User: The target is the secretion system C-terminal sorting domain-containing protein, and the binder is a 64-residue minibinder.
Target sequence: MKKSYFVILFFTTLFFASQNGFSQNNNGKDFAHNNIENLSIYPNPVTNNQTVIYINSKNNLTKKIEFYDILGKLISTTYINRKELNIAHLNRGVYILKITENNITEVKKLVIK
Starting binder sequence: SIEALERILEIIHSIREYLAKEYYELFEKTPDPNSPELMEIFGMLLSLFHMQRATEEMIEELSQ

Structure prediction before any mutation:
């Protein structure tokens, strides 16, 4: 099974390359773009059994927060209009946060120790 | 076909399970989430995350 790891990497790379492309016009405005200006989440890693973290961005508008586990399963969706984000429902682990502000989406890794 | 896309989702899920297991096994040994090995595995997991979303969208469109 781990010997197939090389094959998995090959298919992942090929699929990613064909999708994000190589002759797309994602040049310059693409992302590179940091999608949501000055987006930060803190603390990260989360320690000391904290149940609230903070999300900050330049415009600090209402954000849709989608929590995914490391397997890519959607755990929950919430909207915040302030910087505080409740994470009491998350166990120790690594998560993917898909954050949308003003129709701009950015993905962040969240580590909970 | 939808069946082919569903097969692709099964393969993606299997691969993510292996990588997630490897990620957490290494994470237990190396508490720095920014280590090169952890970053590499997470990068692959993130790529698979995007592929799964795209595949699910294709299935949904074909099911309309």
């Amino acid at each position: 099974m781990k010997k197939s790891y090389f094959v998995i990497l090959f298919f992942t790379t090929l699929f990613f390359a064909s999708q994000n492309g190589f002759s797309q016009n994602n040049n310059g405005k693409d992302f590179a773009h940091n999608n949501i200006e000055n987006l930060s989440i803190y603390p990260n890693p989360v320690t000391n059994n904290q149940t609230v973290i903070y999300i900050n961005s330049k415009n600090n508008l209402t954000k849709k927060i989608e929590f995914y586990d490391i397997l890519g399963k959607l755990i929950s969706t919430t909207y915040i209009n302030r910087k505080e984000l409740n994470i009491a429902h998350l166990n120790r682990g690594v998560y993917i946060l898909k954050i949308t502000e003003n129709n701009i989406t950015e993905v962040k890794k969240l580590v909970i120790k | 076909s939808i069946e082919a896309l569903e097969r692709i989702l099964e393969i993606i899920h299997s691969i993510r399970e292996y990588l997630a297991k490897e990620y957490y096994e290494l994470f237990e040994k190396t508490p720095d989430p920014n280590s090169p090995e952890l970053m590499e595995i997470f990068g692959m997991l993130l790529s698979l995350f995007h592929m799964q979303r795209a595949t699910e969208e294709m299935i949904e469109e074909l099911s309309q």
Every structure and binding effect discussed here is computed; nothing has been measured. First candidate: Glu22Ala, Tyr23Val and Phe42Ala together. Is predicted binding increased, decreased or unchanged?

Advisor: Decreased, by a large margin in the prediction, so the starting design remains the working design. Tyr23, on helix 1, rests on the target's Ile70 and Val94. Phe42, on helix 2, covers Val94, Ile96 and Lys109. Glu22 only grazes Lys2. With all three swapped, the model no longer places the binder reliably, so no new contacts can be read. A likely reason is the loss of two aromatic rings from a greasy patch, though the swaps aren't separated.

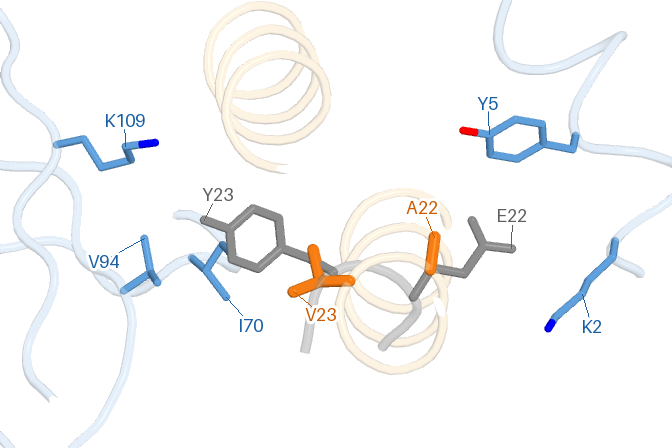
Tyr23Val and Glu22Ala, with the old side chain gray, the new one orange and target residues including Lys2, Ile70, Val94 and Lys109 blue, laid onto the earlier design's pose. In every panel, a dashed line is a polar contact in that particular model; the discussion ignores those that don't recur across predictions.

User: Next, Arg53Gly with Ala54Glu, both on helix 2. Keep, cut or indifferent?

Advisor: Indifferent; predicted binding is about flat, and the working design stays unchanged. Arg53 has only a glancing contact with the target's Tyr68, and Gly53 has none that lasts. Residue 54 has no lasting contact as either Ala or Glu. The binder's pose shifts, but little was at stake in these side chains, which probably explains the small effect.

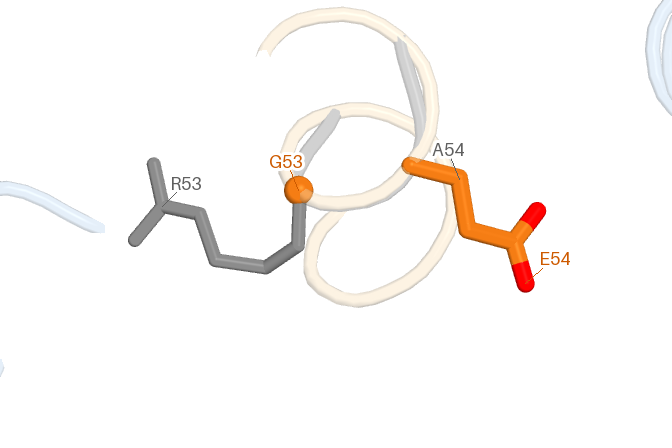
Ala54Glu and Arg53Gly, with the old binder laid onto the new pose and no target residue close enough to be drawn.

User: Now Ile8Arg on helix 1 and His50Phe on helix 2. Would this candidate bind better or worse than the working design?

Advisor: Better, according to the prediction, and both swaps are carried forward. His50 merely brushes the target's Val107, whereas Phe50 settles against it. Ile8 had no lasting contact, and Arg8 gains only a slight one with Ala17. A nonpolar ring plausibly suits Val107 better than the more polar His, but the pose also moves and the pair was tried together, so neither swap earns sole credit.

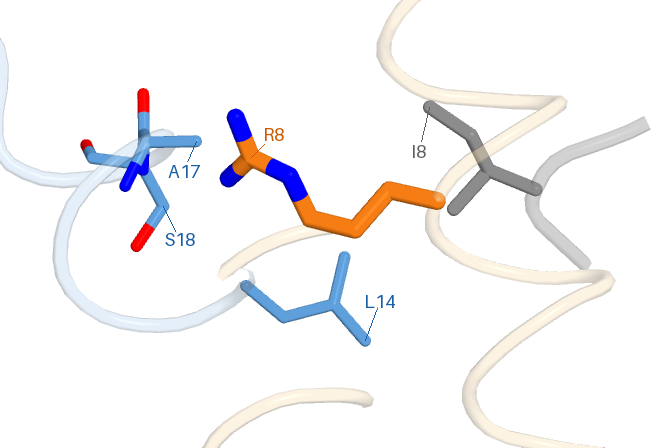
Ile8Arg beside target residues Leu14, Ala17 and Ser18.

User: With those in place, take Met44Lys, on helix 2. Increased, decreased or unchanged?

Advisor: Increased, the model predicts, and Lys44 joins the working design. Neither Met44 nor Lys44 holds a lasting contact with the target. What changes is the pose, and with it Arg53 gains a hydrogen bond to the target's Tyr68. That new bond may contribute, but the contacts don't show how residue 44 brings it about.

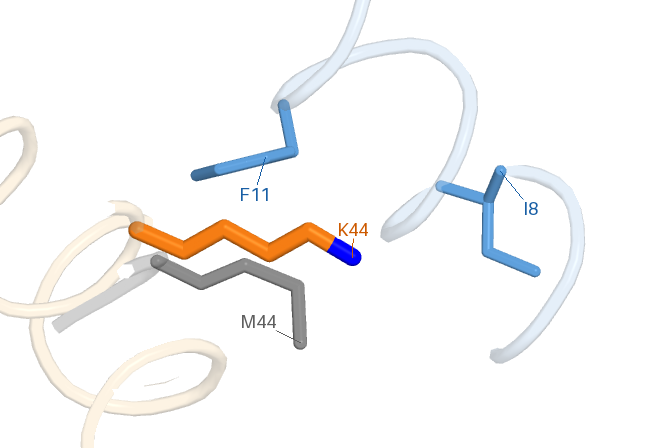
Met44Lys near target residues Ile8 and Phe11.

User: What about Lys44Met, undoing that swap, plus Phe49Gln on the same helix? Keep, cut or indifferent?

Advisor: Cut; predicted binding falls sharply, and Lys44 and Phe49 both stay. Phe49 lies against the target's Tyr68, Gly72 and Ile96, while Lys44 has no steady partner. The candidate yields no trustworthy placement, so its contacts can't be compared. Putting a polar amide where a ring met Tyr68 and Ile96 is a plausible cause, but the return to Met44 came along with it.

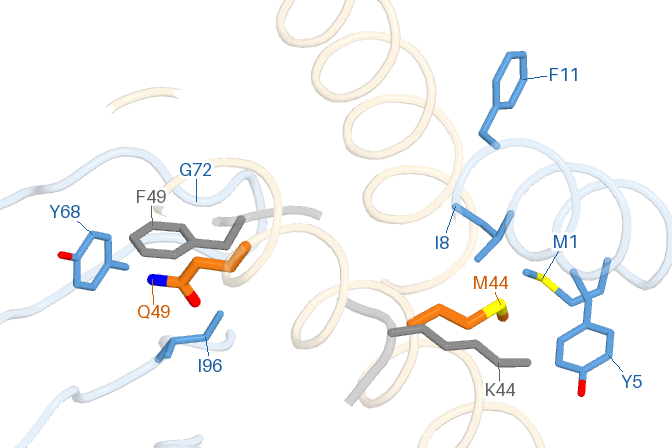
Phe49Gln and Lys44Met among target residues including Phe11, Tyr68, Gly72 and Ile96.

User: Back on helix 1, Tyr24Trp with Phe27Ile. Better or worse than the working design?

Advisor: Much worse, by prediction, so both original residues stay. Tyr24 touches Ile70 and Gly93, and its side chain hydrogen-bonds to the backbone of Val94. Trp24 sits against Arg92, Gly93 and Val94 but loses Ile70 and that bond. Ile27 keeps Phe27's contact with Val111 but not the one with Val94.

Elsewhere, Pro33 leaves Val111 and Phe42 leaves Val94. New contacts, including a hydrogen bond from Tyr23 to Lys109, don't make up for this in the prediction. Trp lacks Tyr's hydroxyl, which may matter here, but the two swaps can't be told apart.

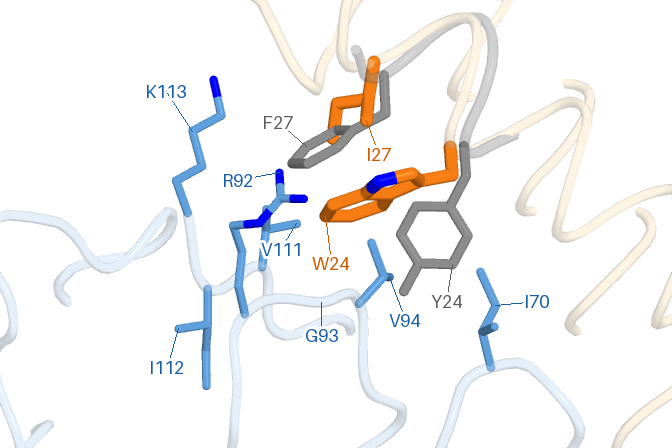
Tyr24Trp and Phe27Ile beside target residues Ile70, Arg92, Gly93, Val94 and Val111.

User: Then Tyr23Asp on helix 1 and Phe49Leu on helix 2. Increased, decreased or unchanged?

Advisor: Decreased, and strongly, in the prediction; neither swap is adopted. In the working design Tyr23 meets Ile70 and Val94, and Phe49 meets Tyr68, Gly72 and Ile96. The altered binder has no dependable modelled position. Asp brings a negative charge to a nonpolar spot, which probably hurts. Leu49 is still nonpolar but has no ring, and its share of the loss is unknown.

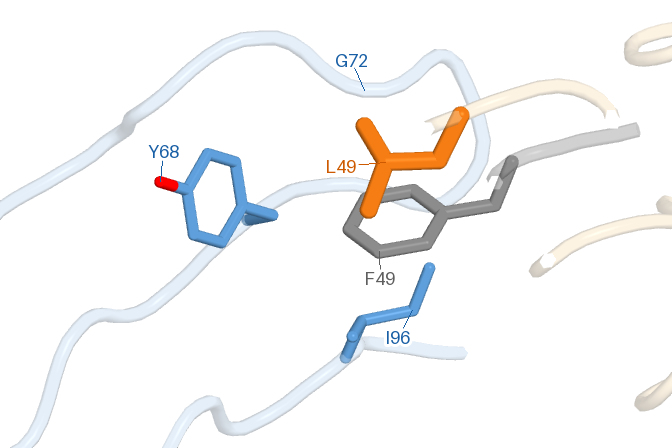
Phe49Leu beside target residues Tyr68, Gly72 and Ile96.

User: Try three at once: Ile15Leu and Tyr23His on helix 1, Leu48Ala on helix 2. Keep, cut or indifferent?

Advisor: Cut; the predicted loss is large, and the working design is kept. Ile15 touches the target's Val7, Tyr23 again covers Ile70 and Val94, and Leu48 has no lasting contact. Once more the model can't settle on a placement. His is smaller and more polar than Tyr, which may suit Ile70 and Val94 poorly, but this candidate doesn't single out position 23.

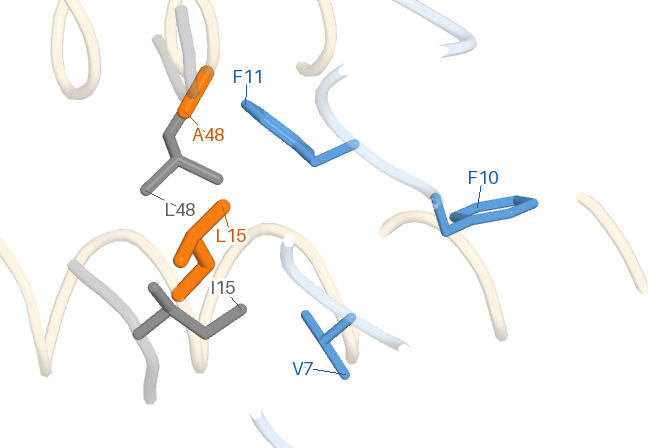
Ile15Leu and Leu48Ala near target residues Val7, Phe10 and Phe11.

User: So test position 23 alone, with the mildest change: Tyr23Phe. Better or worse?

Advisor: Worse, the prediction says, though not drastically, and Tyr23 stays. Phe23 keeps the contacts with Ile70 and Val94, and after a shift in pose the binder's Asn34 even gains a hydrogen bond to Lys109. The listed contacts therefore don't explain the loss. The only chemical difference is Tyr's hydroxyl, so that group presumably helps in some way the contacts don't capture.

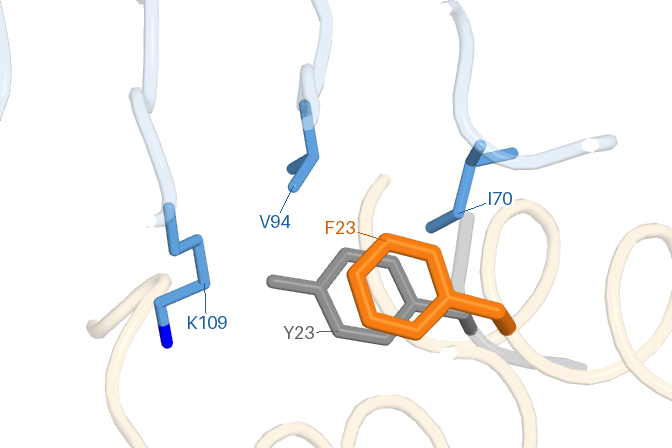
Tyr23Phe beside target residues Ile70, Val94 and Lys109.

User: Next, Arg8Pro on helix 1 with Phe50Leu on helix 2. Increased, decreased or unchanged?

Advisor: Decreased, in the model's estimate, so Arg8 and Phe50 remain. Phe50 sits firmly against Val107, while Leu50 just skims it. Residue 8 has no lasting contact before or after. The smaller, ringless Leu probably covers Val107 less well, but Pro can also disturb a helix, and the pose shifts, so the blame is shared.

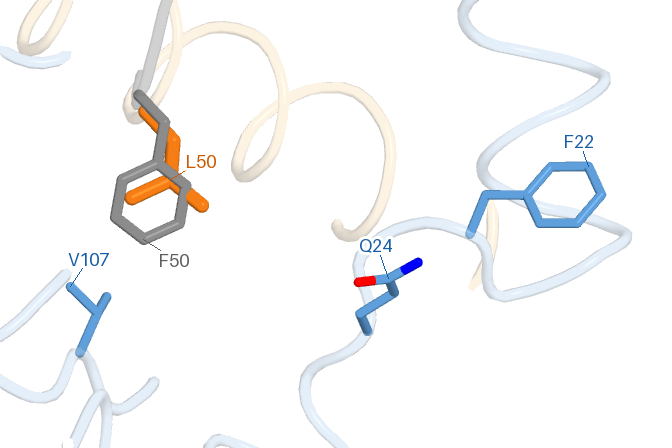
Phe50Leu near target residues Phe22, Gln24 and Val107.

User: Now Tyr24Lys alone, on helix 1. Keep, cut or indifferent?

Advisor: Cut; predicted binding drops heavily, and Tyr24 stays. Tyr24 had touched Ile70 and Gly93 and hydrogen-bonded to Val94's backbone. Lys24 has no lasting contact at all, and Arg53's bond to Tyr68 disappears too. This is a single swap, so the loss belongs to position 24. A charged, flexible chain is likely a poor stand-in for an aromatic ring here.

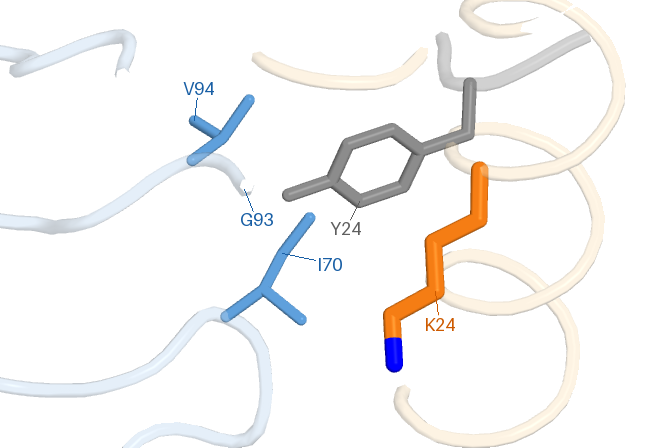
Tyr24Lys beside target residues Ile70, Gly93 and Val94.

User: In the loop between the helices, Asn34Thr. Better or worse than the working design?

Advisor: Far worse, as predicted, so Asn34 is retained. Neither Asn34 nor Thr34 touches the target steadily in this comparison. The pose moves, however, and contacts vanish elsewhere: Tyr24 with Gly93, Phe27 with Val111, and Arg53's hydrogen bond with Tyr68. Those losses fit the result, but nothing listed shows why residue 34 triggers them.

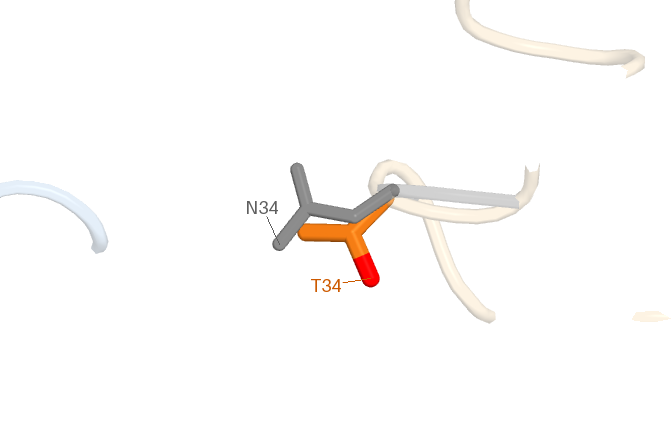
Asn34Thr, with the old binder laid onto the new pose and no target residue close enough to be drawn.

User: On helix 2, Arg53Gln. Increased, decreased or unchanged?

Advisor: Increased, by prediction, and Gln53 enters the working design. Arg53 hydrogen-bonds to Tyr68; Gln53 hydrogen-bonds to Lys98 instead. Arg and Lys are both positively charged, so a neutral side chain probably sits more comfortably beside Lys98.

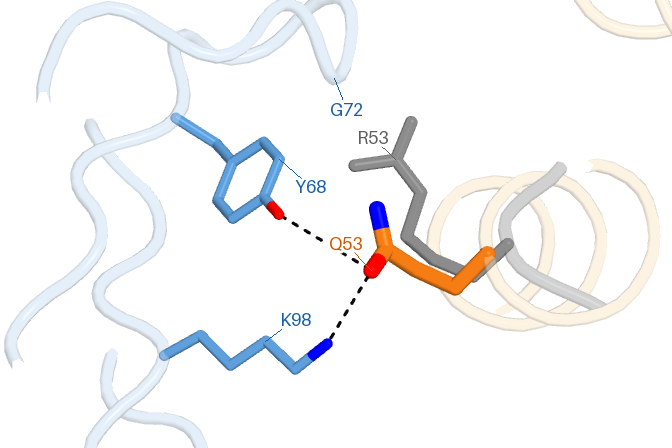
Arg53Gln beside target residues Tyr68, Gly72 and Lys98.

User: Then Glu17Val with Glu28Asp, both on helix 1. Keep, cut or indifferent?

Advisor: Keep; predicted binding improves, and both swaps go forward. Residue 17 makes only light contact with Leu71 as either Glu or Val. Glu28 had lost the salt bridge to Arg92 seen in the starting design, and Asp28 forms one. The pose also shifts: Phe27 now touches Arg92, and Thr30's backbone hydrogen-bonds to Lys113. Opposite charges at 28 and Arg92 are a plausible help, but the swaps aren't isolated.

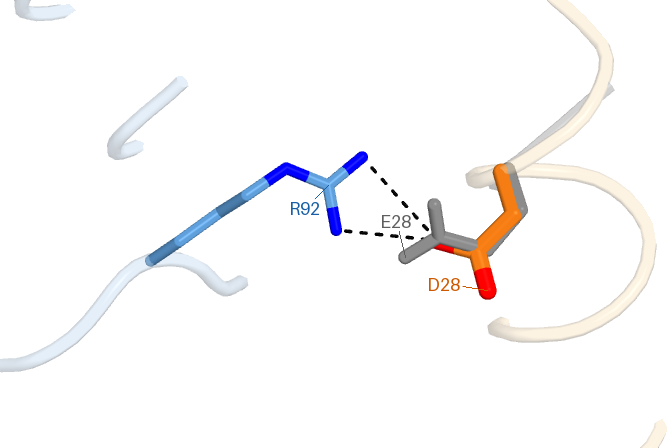
Glu28Asp beside target residue Arg92, with the old binder laid onto the new pose.

User: Since the background has changed, does Tyr24Lys now do better or worse than the working design?

Advisor: Far worse again, in the prediction, and Tyr24 stays. Lys24 still finds no lasting partner in place of Ile70, Gly93 and Val94's backbone, and this time Thr30's backbone bond to Lys113 goes as well. The same result in two backgrounds strengthens the inference that this spot needs an aromatic side chain rather than a charged one.

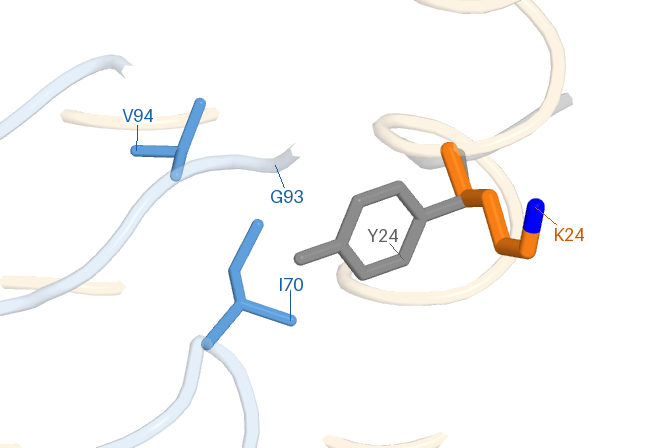
Tyr24Lys in the updated design, beside target residues Ile70, Gly93 and Val94.

User: Now Leu19Ile on helix 1 and Phe42Ile on helix 2. Increased, decreased or unchanged?

Advisor: Decreased, with a large predicted loss; neither is adopted. Phe42 reaches Val94, Ile96 and Lys109, but Ile42 reaches only Val94 and Lys109. Residue 19 has no lasting contact either way. Phe27 also leaves Val94, and Phe49 leaves Gly72. Ile is nonpolar too but smaller than Phe, so it may simply cover less, although Leu19Ile could contribute.

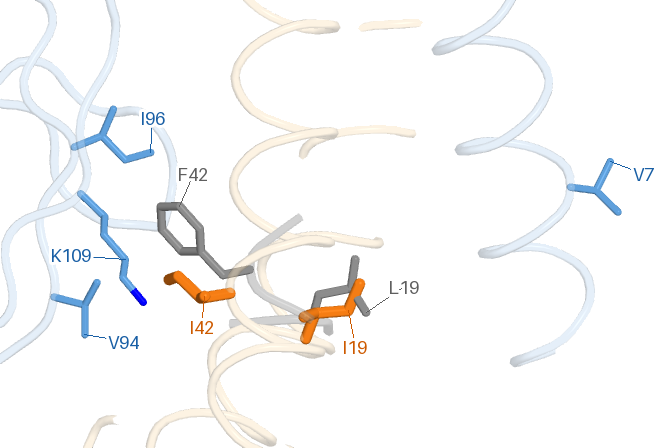
Phe42Ile and Leu19Ile near target residues Val7, Val94, Ile96 and Lys109.

User: Next, Asp28Trp on helix 1 with Ser35Thr in the loop. That gives up a salt bridge. Keep, cut or indifferent?

Advisor: Keep; the model expects better binding, and Trp28 and Thr35 are carried forward. Asp28's salt bridge to Arg92 is replaced by Trp28 lying against Arg92 and Gly93. Residue 35 touches nothing steadily before or after. Phe27 trades Arg92 for Gly93 and gains a backbone hydrogen bond to Lys113, while Asn34 hydrogen-bonds to Lys109. Trp's large aromatic surface may repay the lost charge pairing, though Ser35Thr came with it.

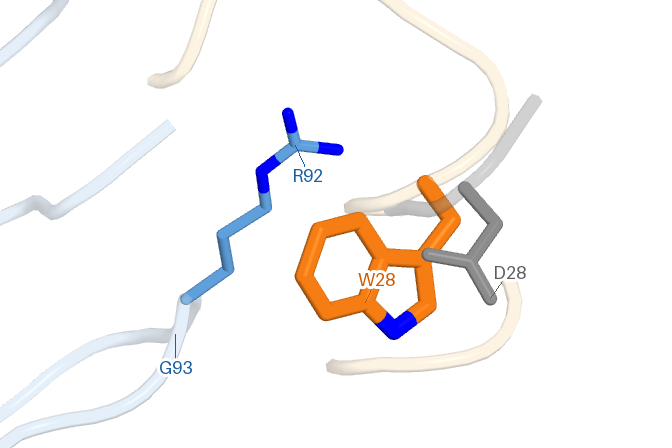
Asp28Trp beside target residues Arg92 and Gly93.

User: And Arg16Ala on helix 1, Thr30Glu in the loop and Ser47Thr on helix 2, together? Better or worse?

Advisor: Better, on the prediction, and all three join the working design. Locally this looks surprising. Arg16 had both packed against Leu71 and hydrogen-bonded to its backbone, while Ala16 only skims it. Ser47 touched Phe11; Thr47 doesn't hold on to it. Residue 30 keeps its backbone bond to Lys113.

The gains lie elsewhere: Pro31's backbone also bonds to Lys113, Phe42 reaches Ile70, and Gln52 reaches Gly72, while Met51 loses Phe15. These may outweigh the local losses, but the contacts don't say which swap is responsible.

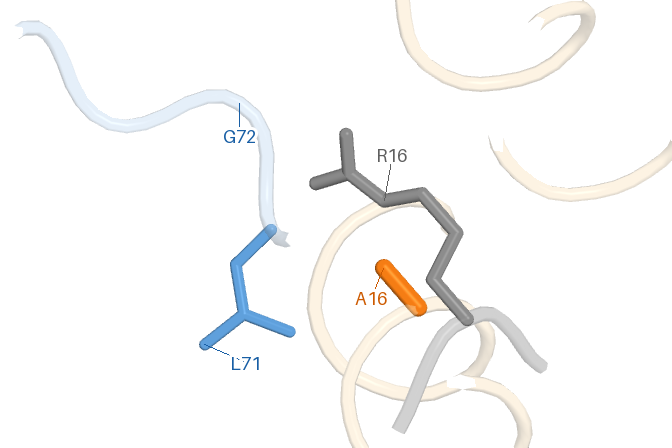
Arg16Ala beside target residues Leu71 and Gly72.

User: Where does that leave the working design?

Advisor: This candidate is the overall best, with predicted binding far better than the starting design's. It carries Ile8Arg, Arg16Ala, Glu17Val, Glu28Trp, Thr30Glu, Ser35Thr, Met44Lys, Ser47Thr, His50Phe and Arg53Gln.
Final binder sequence: SIEALERRLEIIHSIAVYLAKEYYELFWKEPDPNTPELMEIFGKLLTLFFMQQATEEMIEELSQ

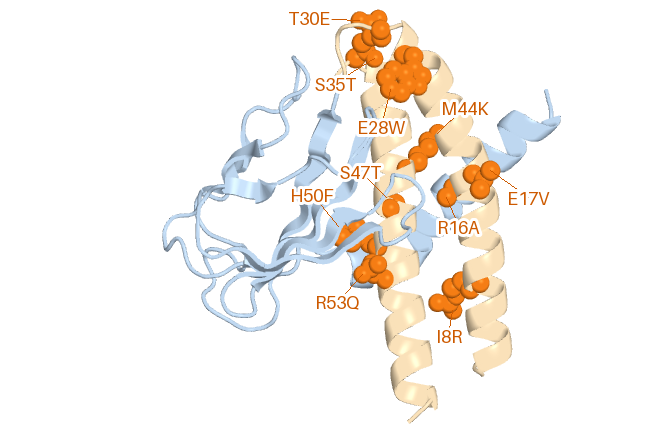
The whole final complex, with the target pale blue, the binder pale orange and the side chains that differ from the start shown as orange spheres.

User: What does this target want from a binder, then?

Advisor: The predictions favor an aromatic face across both helices. Tyr24 is the clearest requirement: it meets Ile70, Gly93 and Val94's backbone, and Lys fails there twice on its own. Tyr23 should stay Tyr, since even Phe is predicted to be worse; Val, Asp and His appeared only in mixed candidates that did much worse.

Phe27, Phe42 and Phe49 cover the nonpolar strand residues, chiefly Val94, Ile96 and Val111, along with Tyr68. Smaller or polar replacements there always came with heavy predicted losses, though never alone. At position 50, Phe is favored over His or Leu against Val107, again from paired swaps.

Around that core, the target's positive residues call for varied partners. Trp28 against Arg92 is favored over Asp, and Asp over Glu, with other swaps present each time. Neutral Gln53 suits Lys98 better than Arg did, on a single swap. The loop should keep Asn34, which bonds to Lys109 in the final design, and the backbone bonds from residues 30 and 31 to Lys113. Lys44 is favored over Met, for reasons the contacts leave open.

What to avoid is charge at 24, probably also at 23, and trimming the aromatic residues. Nor should every local contact be treated as essential: Arg16's were given up in a candidate still predicted to bind better.